The binder covers a surface of the Smg homolog from Neisseriaceae made up of a short strand, the loops on either side of it and the neighbouring helices.

Target sequence: MAEVIAFLIEQYQDFEACPPPDDLGRILEDVGFDEAQIHNALMLLGVLSDSEGSTVHAYRSDALRIYTAEEADVLPSDVMGLLHFLQAEGAVNGEQREFVIHALLHMPPEEITVDMAKVLTLLVLWAHKSELPVLIGDELMMALHGKAVMH

Starting binder sequence: GLTLEELLELIREQLEAQLGGNEEVYDQILERVKDAAKANKDKDDDYLTVEPFEVTDSNGNKTQSPPIEIILRPPPPQ

Backbone model:
């Protein structure tokens, strides 16, 4: 997953610059990504496309986000802390935070980590053409490099 | 589903994750959540709201709490 996200962010300026899903799927195959990686990445991009013009969840962007029992069973406490920090620093808005939460809730439990949350944050910011505070951007890019450069 | 005690415990864990080691801050927040939950027995709303209030941290500094929203019953998917 992270490797595909790194490729997308490096090759395309933003979500609008990406080819249609069928063409993108072939490009990712030609690069050497496996079917599961491609499928998961295209699903995430589909979620971004569907939510771009609307809010699926109406949490206030300035409110402390209290997770449901079901969410808290899945999300580690350090992930919750990261998302709060990013919101408090103005790096993400409520829609972007809720995208990251939604994406994490649909991953295998062993992949639900602080580093994956950082990678998904980069993805949604890239998709929305959002700017990052310099220090926060460096931290997120380090997480992406760690996940993407796996031997 | 959850009892008041179970709800407060769930929220306490999340406050620790989000606010760090400021136990005096989240104790004050939990008292307001408890008050909101008691008031909700008569309203039976699907969520609780705590409006911003002044909190005092362990160093004696006074700050403003964020607004807090707690979904008790999620809306149906649509």
């Amino acid at each position: 997953m992270a490797e595909v996200i790194a490729f997308l962010i490096e090759q395309y300026q933003d979500f609008e610059a990406c080819p249609p899903p069928d063409d993108l799927g072939r490009i990712l195959e030609d690069v050497g990504f496996d079917e599961a990686q491609i499928h998961n990445a295209l699903m995430l991009l589909g979620v971004l496309s569907d939510s771009e013009g609307s809010t699926v969840h109406a949490y206030r962007s300035d409110a402390l986000r209290i997770y449901t029992a079901e969410e808290a069973d899945v999300l580690p406490s350090d992930v919750m802390g990261l998302l709060h920090f990013l919101q408090a620093e103005g790096a993400v808005n409520g829609e972007q935070r809720e995208f990251v939460i939604h994406a994490l809730l649909h991953m295998p439990p062993e992949e639900i980590t602080v580093d994956m949350a950082k990678v998904l944050t980069l993805l949604v910011l890239w998709a929305h053409k959002s700017e990052l505070p310099v220090l926060i951007g460096d931290e997120l890019m380090m997480a992406l490099h760690g996940k993407a450069v796996m031997h | 589903g959850l009892t008041l005690e179970e709800l407060l415990e769930l929220i306490r864990e999340q406050l620790e994750a989000q606010l760090g080691g400021n136990e005096e801050v989240y104790d004050q927040i939990l008292e307001r959540v408890k008050d909101a939950a008691k008031a909700n027995k008569d309203k039976d709303d699907d969520y609780l709201t705590v409006e911003p209030f002044e909190v005092t941290d362990s160093n004696g500094n006074k700050t403003q709490s964020p607004p807090i929203e707690i979904i008790l019953r999620p809306p149906p998917p649509q």

All structures and binding changes described here are computed, and none has been checked by experiment. The starting design has no reliably predicted position on the target.

## Round 1: Q18M + A36V

Binder Q18 lies in the first helix and A36 in the second; without a reliable pose, neither has assignable contacts. The modelled interface improves, and both edits are kept. M18 packs against target L64 and M80, while V36 makes no lasting contact. A flexible, nonpolar methionine plausibly suits this hydrophobic patch, although the edits are not tested separately.

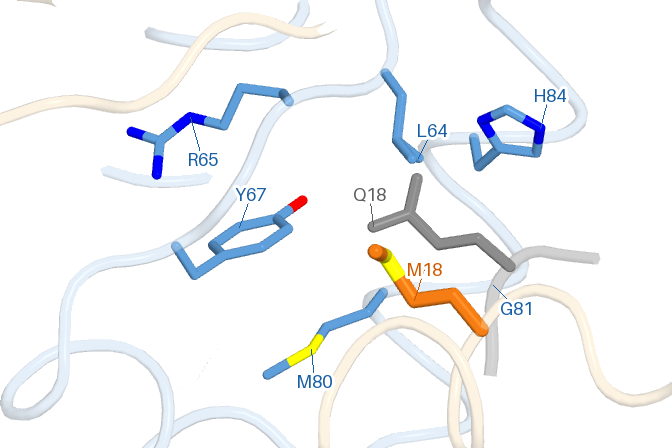
Q18M beside target L64, M80 and H84, with the old side chain gray, the new one orange and target residues blue. Here and below, any dashes link polar atoms that lie close in one sampled model; the text goes by what most predictions agree on, which may be fewer bonds.

## Round 2: I11T + A17I

In the binder's first helix, I11 touches target I66 and A17 touches target S77. The pair improves the modelled interface and is carried forward. Both new residues keep those partners. Binder L15 and P66 now reach target L64, and M18 gains a backbone hydrogen bond to target H84, though other packing, including M18 on target M80, is lost. The helix may be seated better.

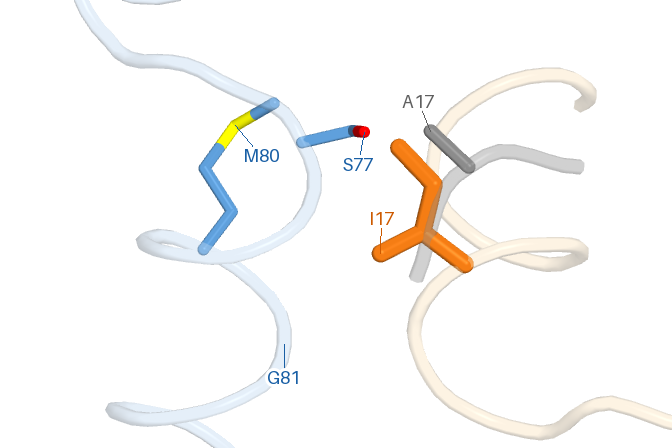
A17I with target S77, M80 and G81.

## Round 3: Q14Y + P74N

Binder Q14 packs against target I66 and Y67 and hydrogen-bonds to the Y67 backbone; loop residue P74 grazes target T68. The modelled interface deteriorates sharply, so the pair is dropped. The binder shifts, Y14 holds no stable contact, and T11, I17 and M18 lose packing. Tyrosine is probably a poor fit for the glutamine's site, though N74 may contribute.

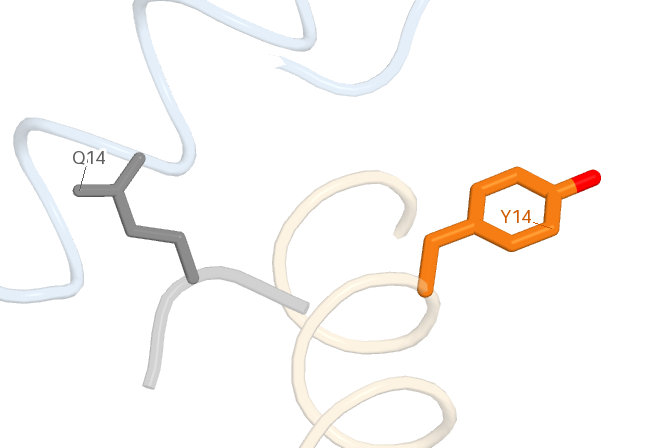
Q14Y, with the old binder superimposed on the new pose.

## Round 4: I68V + Q78Y

Binder I68, in the fourth strand, brushes target A63, L64 and I66, while terminal Q78 has no regular partner. The modelled interface is essentially unchanged, and neither edit is kept. V68 packs against target L64 and I66, and Y78 against target F99 and H102, so added nonpolar contact does not guarantee a gain.

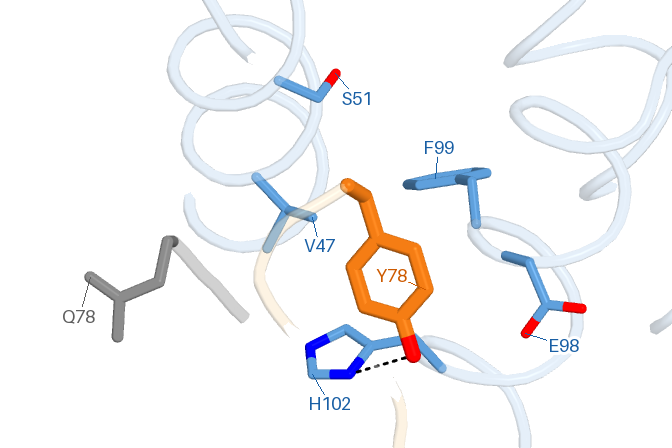
Q78Y near target F99 and H102, with the old binder superimposed.

## Round 5: L19V + R73E

Binder L19 rests on target L64, and loop residue R73 just reaches target T68. A large deterioration of the modelled interface rules the pair out. V19 still meets target L64, but binder L15 and P66 no longer do, and E73 has no steady partner. Valine, shorter and less suited to helices, may loosen this cluster; the charge reversal could also matter.

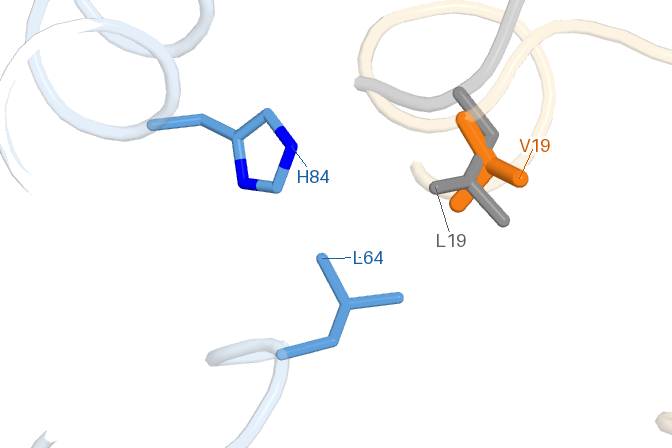
L19V with target L64 and H84.

## Round 6: Q14L + P67N

Binder Q14 engages target I66 and Y67. Loop residue P67 lies against target R60, D62 and A63, with a backbone hydrogen bond to target L64. The modelled interface deteriorates severely, and the edits are discarded. No reliable pose remains. Leucine cannot make a side-chain hydrogen bond and asparagine lacks proline's rigidity, so either could be responsible.

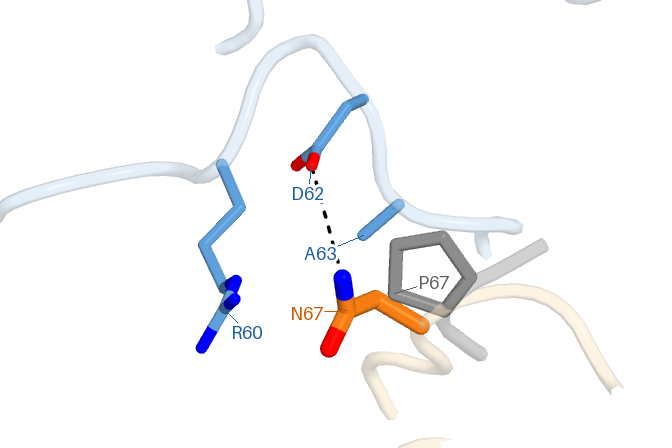
P67N with target R60, D62 and A63.

## Round 7: L15M + L72H

Binder L15 packs against target L64, while loop residue L72 has only glancing contact with target T68. The pair is set aside after the modelled interface deteriorates markedly. Both replacements keep their partners, but binder I71 loses its backbone hydrogen bond to target I66 and its packing on target T68. The adjacent histidine may disturb the end of the strand.

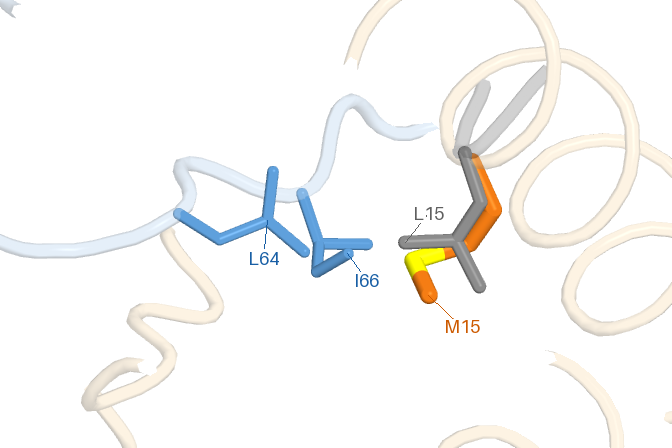
L15M with target L64 and I66.

## Round 8: Y47W + P77R

Neither binder Y47, in the first strand, nor P77, in the tail, touches the target consistently. The modelled interface stays about level, and the best design so far stands. W47 reaches target H57 and R77 reaches target H102, peripheral contacts that seem to add little.

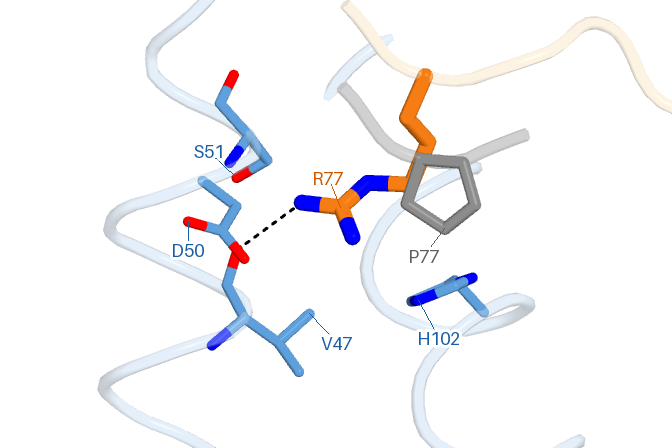
P77R near target D50, S51 and H102.

## Round 9: I17L + I71L

Binder I17 touches target S77. Strand residue I71 packs against target Y59, R65 and T68 and pairs its backbone with target I66. The modelled interface deteriorates greatly, and both isoleucines stay. L17 keeps its partner, whereas L71 retains the backbone bond and target T68 but trades target Y59 and R65 for H57. This suggests that exact shape matters at position 71.

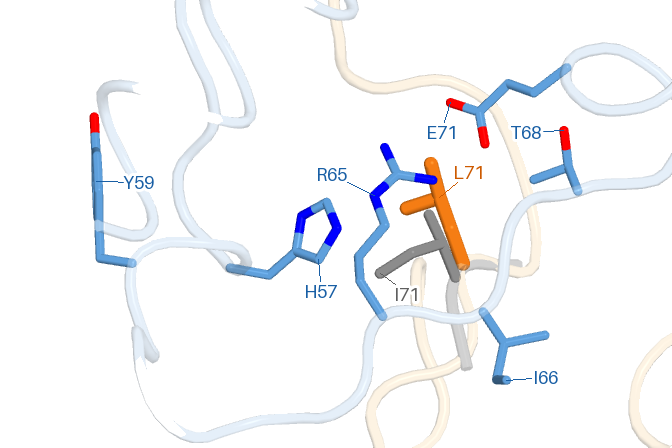
I71L among target H57, Y59, R65 and T68.

## Round 10: E69Q + I70V

Binder E69 packs against target Y59, R60 and A63, hydrogen-bonds to the R60 backbone and pairs its own backbone with target L64 and I66. Its neighbour I70 lies on target I66. Here the modelled interface improves, and both edits are adopted. The hydrogen bonds persist, V70 still meets target I66, and binder L15 and Y47 gain target I66 and Y59, respectively. A neutral amide may sit better against backbone, or valine may make room for L15.

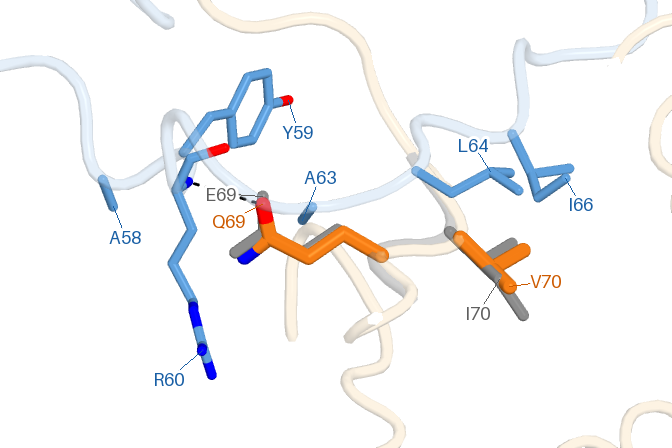
E69Q + I70V with target R60, A63, L64 and I66.

## Round 11: P66Y + Q69E

Binder loop residue P66 packs against target L64, and Q69 bonds to the backbone of target R60, L64 and I66. The modelled interface deteriorates, so neither edit is retained. E69 preserves those bonds, but Y66 only skims target D62 and L64, and binder L15 leaves target I66. Losing proline's compact packing or restoring the charge could each explain this.

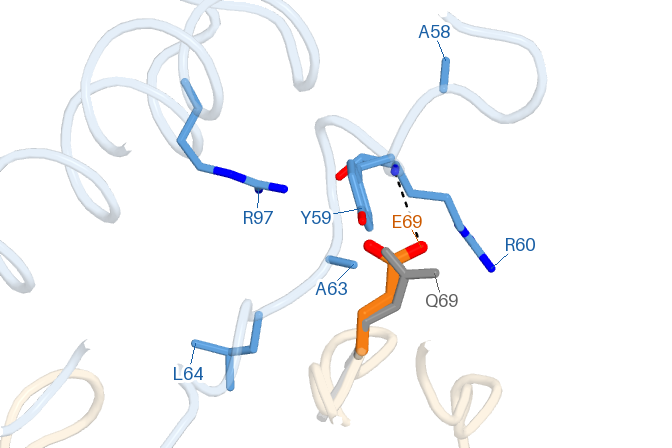
Q69E with target Y59, R60, A63 and L64.

## Round 12: I68K + Q69R

Binder I68 lightly touches target A63, L64 and I66, beside Q69 and its backbone bonds. The pair is rejected, as the modelled interface deteriorates steeply. K68 forms a salt bridge with target D62 and R69 a hydrogen bond to target S61, but the binder shifts. Position 69 loses its bonds to target R60 and I66, and binder L15 and M18 lose packing. The long, charged side chains apparently pull the strand out of place.

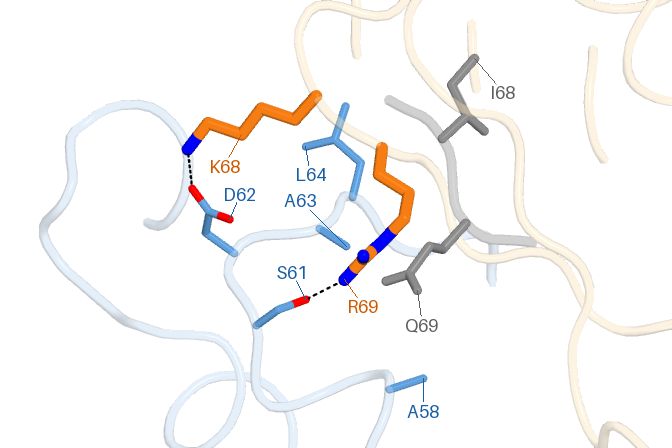
I68K + Q69R near target S61, D62 and L64, with the old binder superimposed.

## Round 13: E13K + T49I

Binder E13, in the first helix, has no stable target contact, and T49, in the first strand, grazes target R60. With these edits the modelled interface improves, and both join the best design so far. K13 remains without a partner and I49 still only grazes target R60. Binder P75 gains target A58 while other contacts lapse, so the contacts offer no clear explanation.

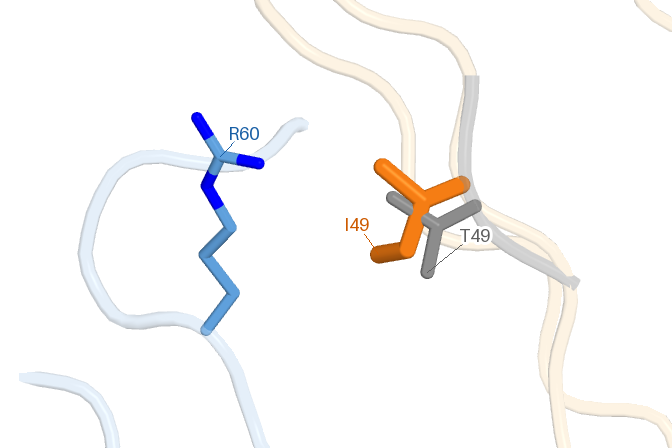
T49I beside target R60.

## Round 14: Q14R + I71F

Binder Q14 sits against target I66 and Y67, and I71 against target Y59, R65 and T68; each also bonds to target backbone. The modelled interface deteriorates drastically, and the pair is abandoned. The binder can no longer be placed reliably, perhaps because larger side chains crowd one or both sites.

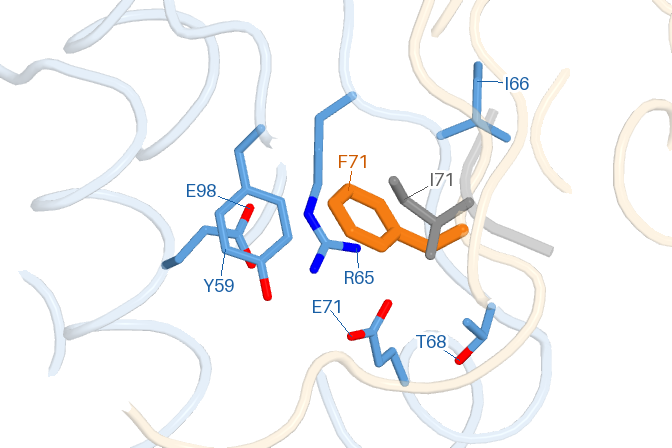
I71F with target Y59, R65 and T68.

## Round 15: Q14N + I68V

Binder Q14 bonds to the backbone of target Y67, while I68 brushes target A63, L64 and I66. The modelled interface deteriorates substantially, and neither edit survives. N14 keeps the glutamine's contacts and V68 packs on target L64 and I66, but binder L15 and L19 both lose target L64. Since I68V appeared tolerable in round 4, suspicion falls on asparagine, whose shorter reach may displace the helix.

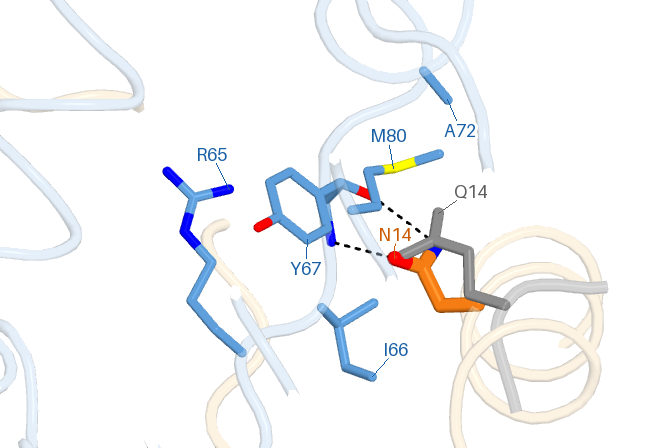
Q14N with target I66 and Y67.

## Round 16: L72E + P77S

Binder L72 skims target T68, and P77 now rests on target G53. A pronounced deterioration of the modelled interface leaves the best design so far in place. E72 only brushes target T68 and A69, S77 has no lasting contact, and binder L15 loses target I66. These modest changes do not readily account for so large an effect.

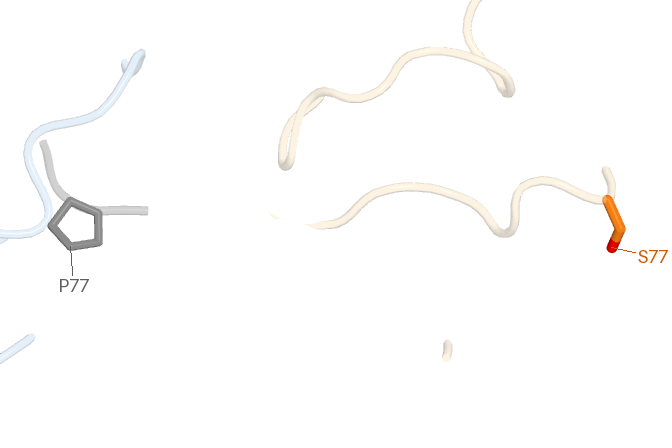
P77S, with the old binder superimposed on the new pose.

## Round 17: L10W + I71V

Binder L10, in the first helix, packs against target T68 and A69, and I71 against target Y59, R65 and T68. The modelled interface deteriorates heavily, and the edits are not kept. W10 additionally reaches target I66, Y67 and A72, and V71 keeps its partners, but binder Q69 and P75 lose target A58. Tryptophan may be too bulky, or valine too small to fill its site.

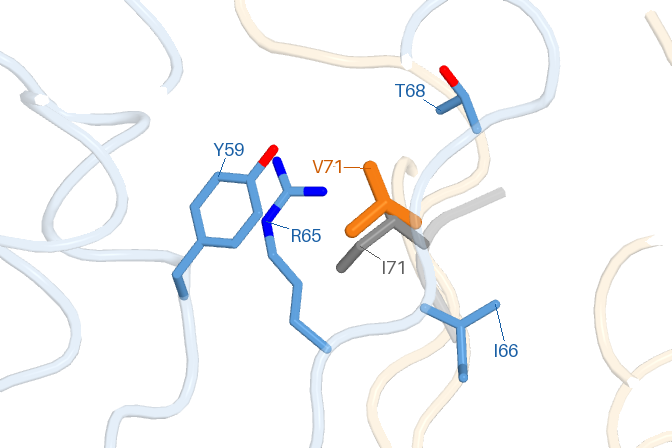
I71V with target Y59, R65, I66 and T68.

## What the target asks of a binder

The best design overall comes from round 13 and carries I11T + E13K + A17I + Q18M + A36V + T49I + E69Q + I70V. Its modelled interface is greatly improved over the start and is predicted with confidence.

Final binder sequence: GLTLEELLELTRKQLEIMLGGNEEVYDQILERVKDVAKANKDKDDDYLIVEPFEVTDSNGNKTQSPPIQVILRPPPPQ

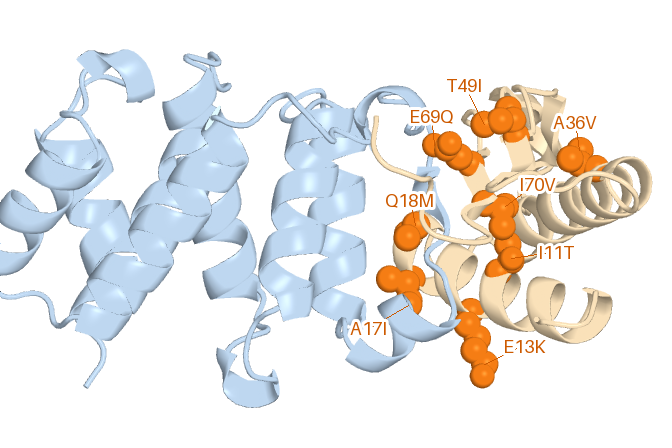
The final complex, with the target pale blue, the binder pale orange and side chains that differ from the start as orange spheres.

The predictions favor a binder that pairs a strand with the target's and lays a helix over the adjoining nonpolar side chains. Binder P67, Q69 and I71 make the backbone bonds to target L64 and I66, with proline preferred at 67, a neutral amide at 69 and isoleucine at 71, against target Y59, R65 and T68. Target L64 and I66 call for nonpolar cover, supplied by binder L15, M18, L19, P66 and V70 alongside T11. Binder L10 and I17 flank this patch, and Q14 appears to offer the right length and polarity for the backbone of target Y67.

Because edits came in pairs, these individual preferences remain inferences. Still, every pair that replaces binder Q14, I71 or L72 fares much worse in prediction. The models also disfavor long positive side chains together at 68 and 69, and give no reward for peripheral contacts with target H102. A new salt bridge or a larger contact area seems worth little if it unseats the helix or the paired strand.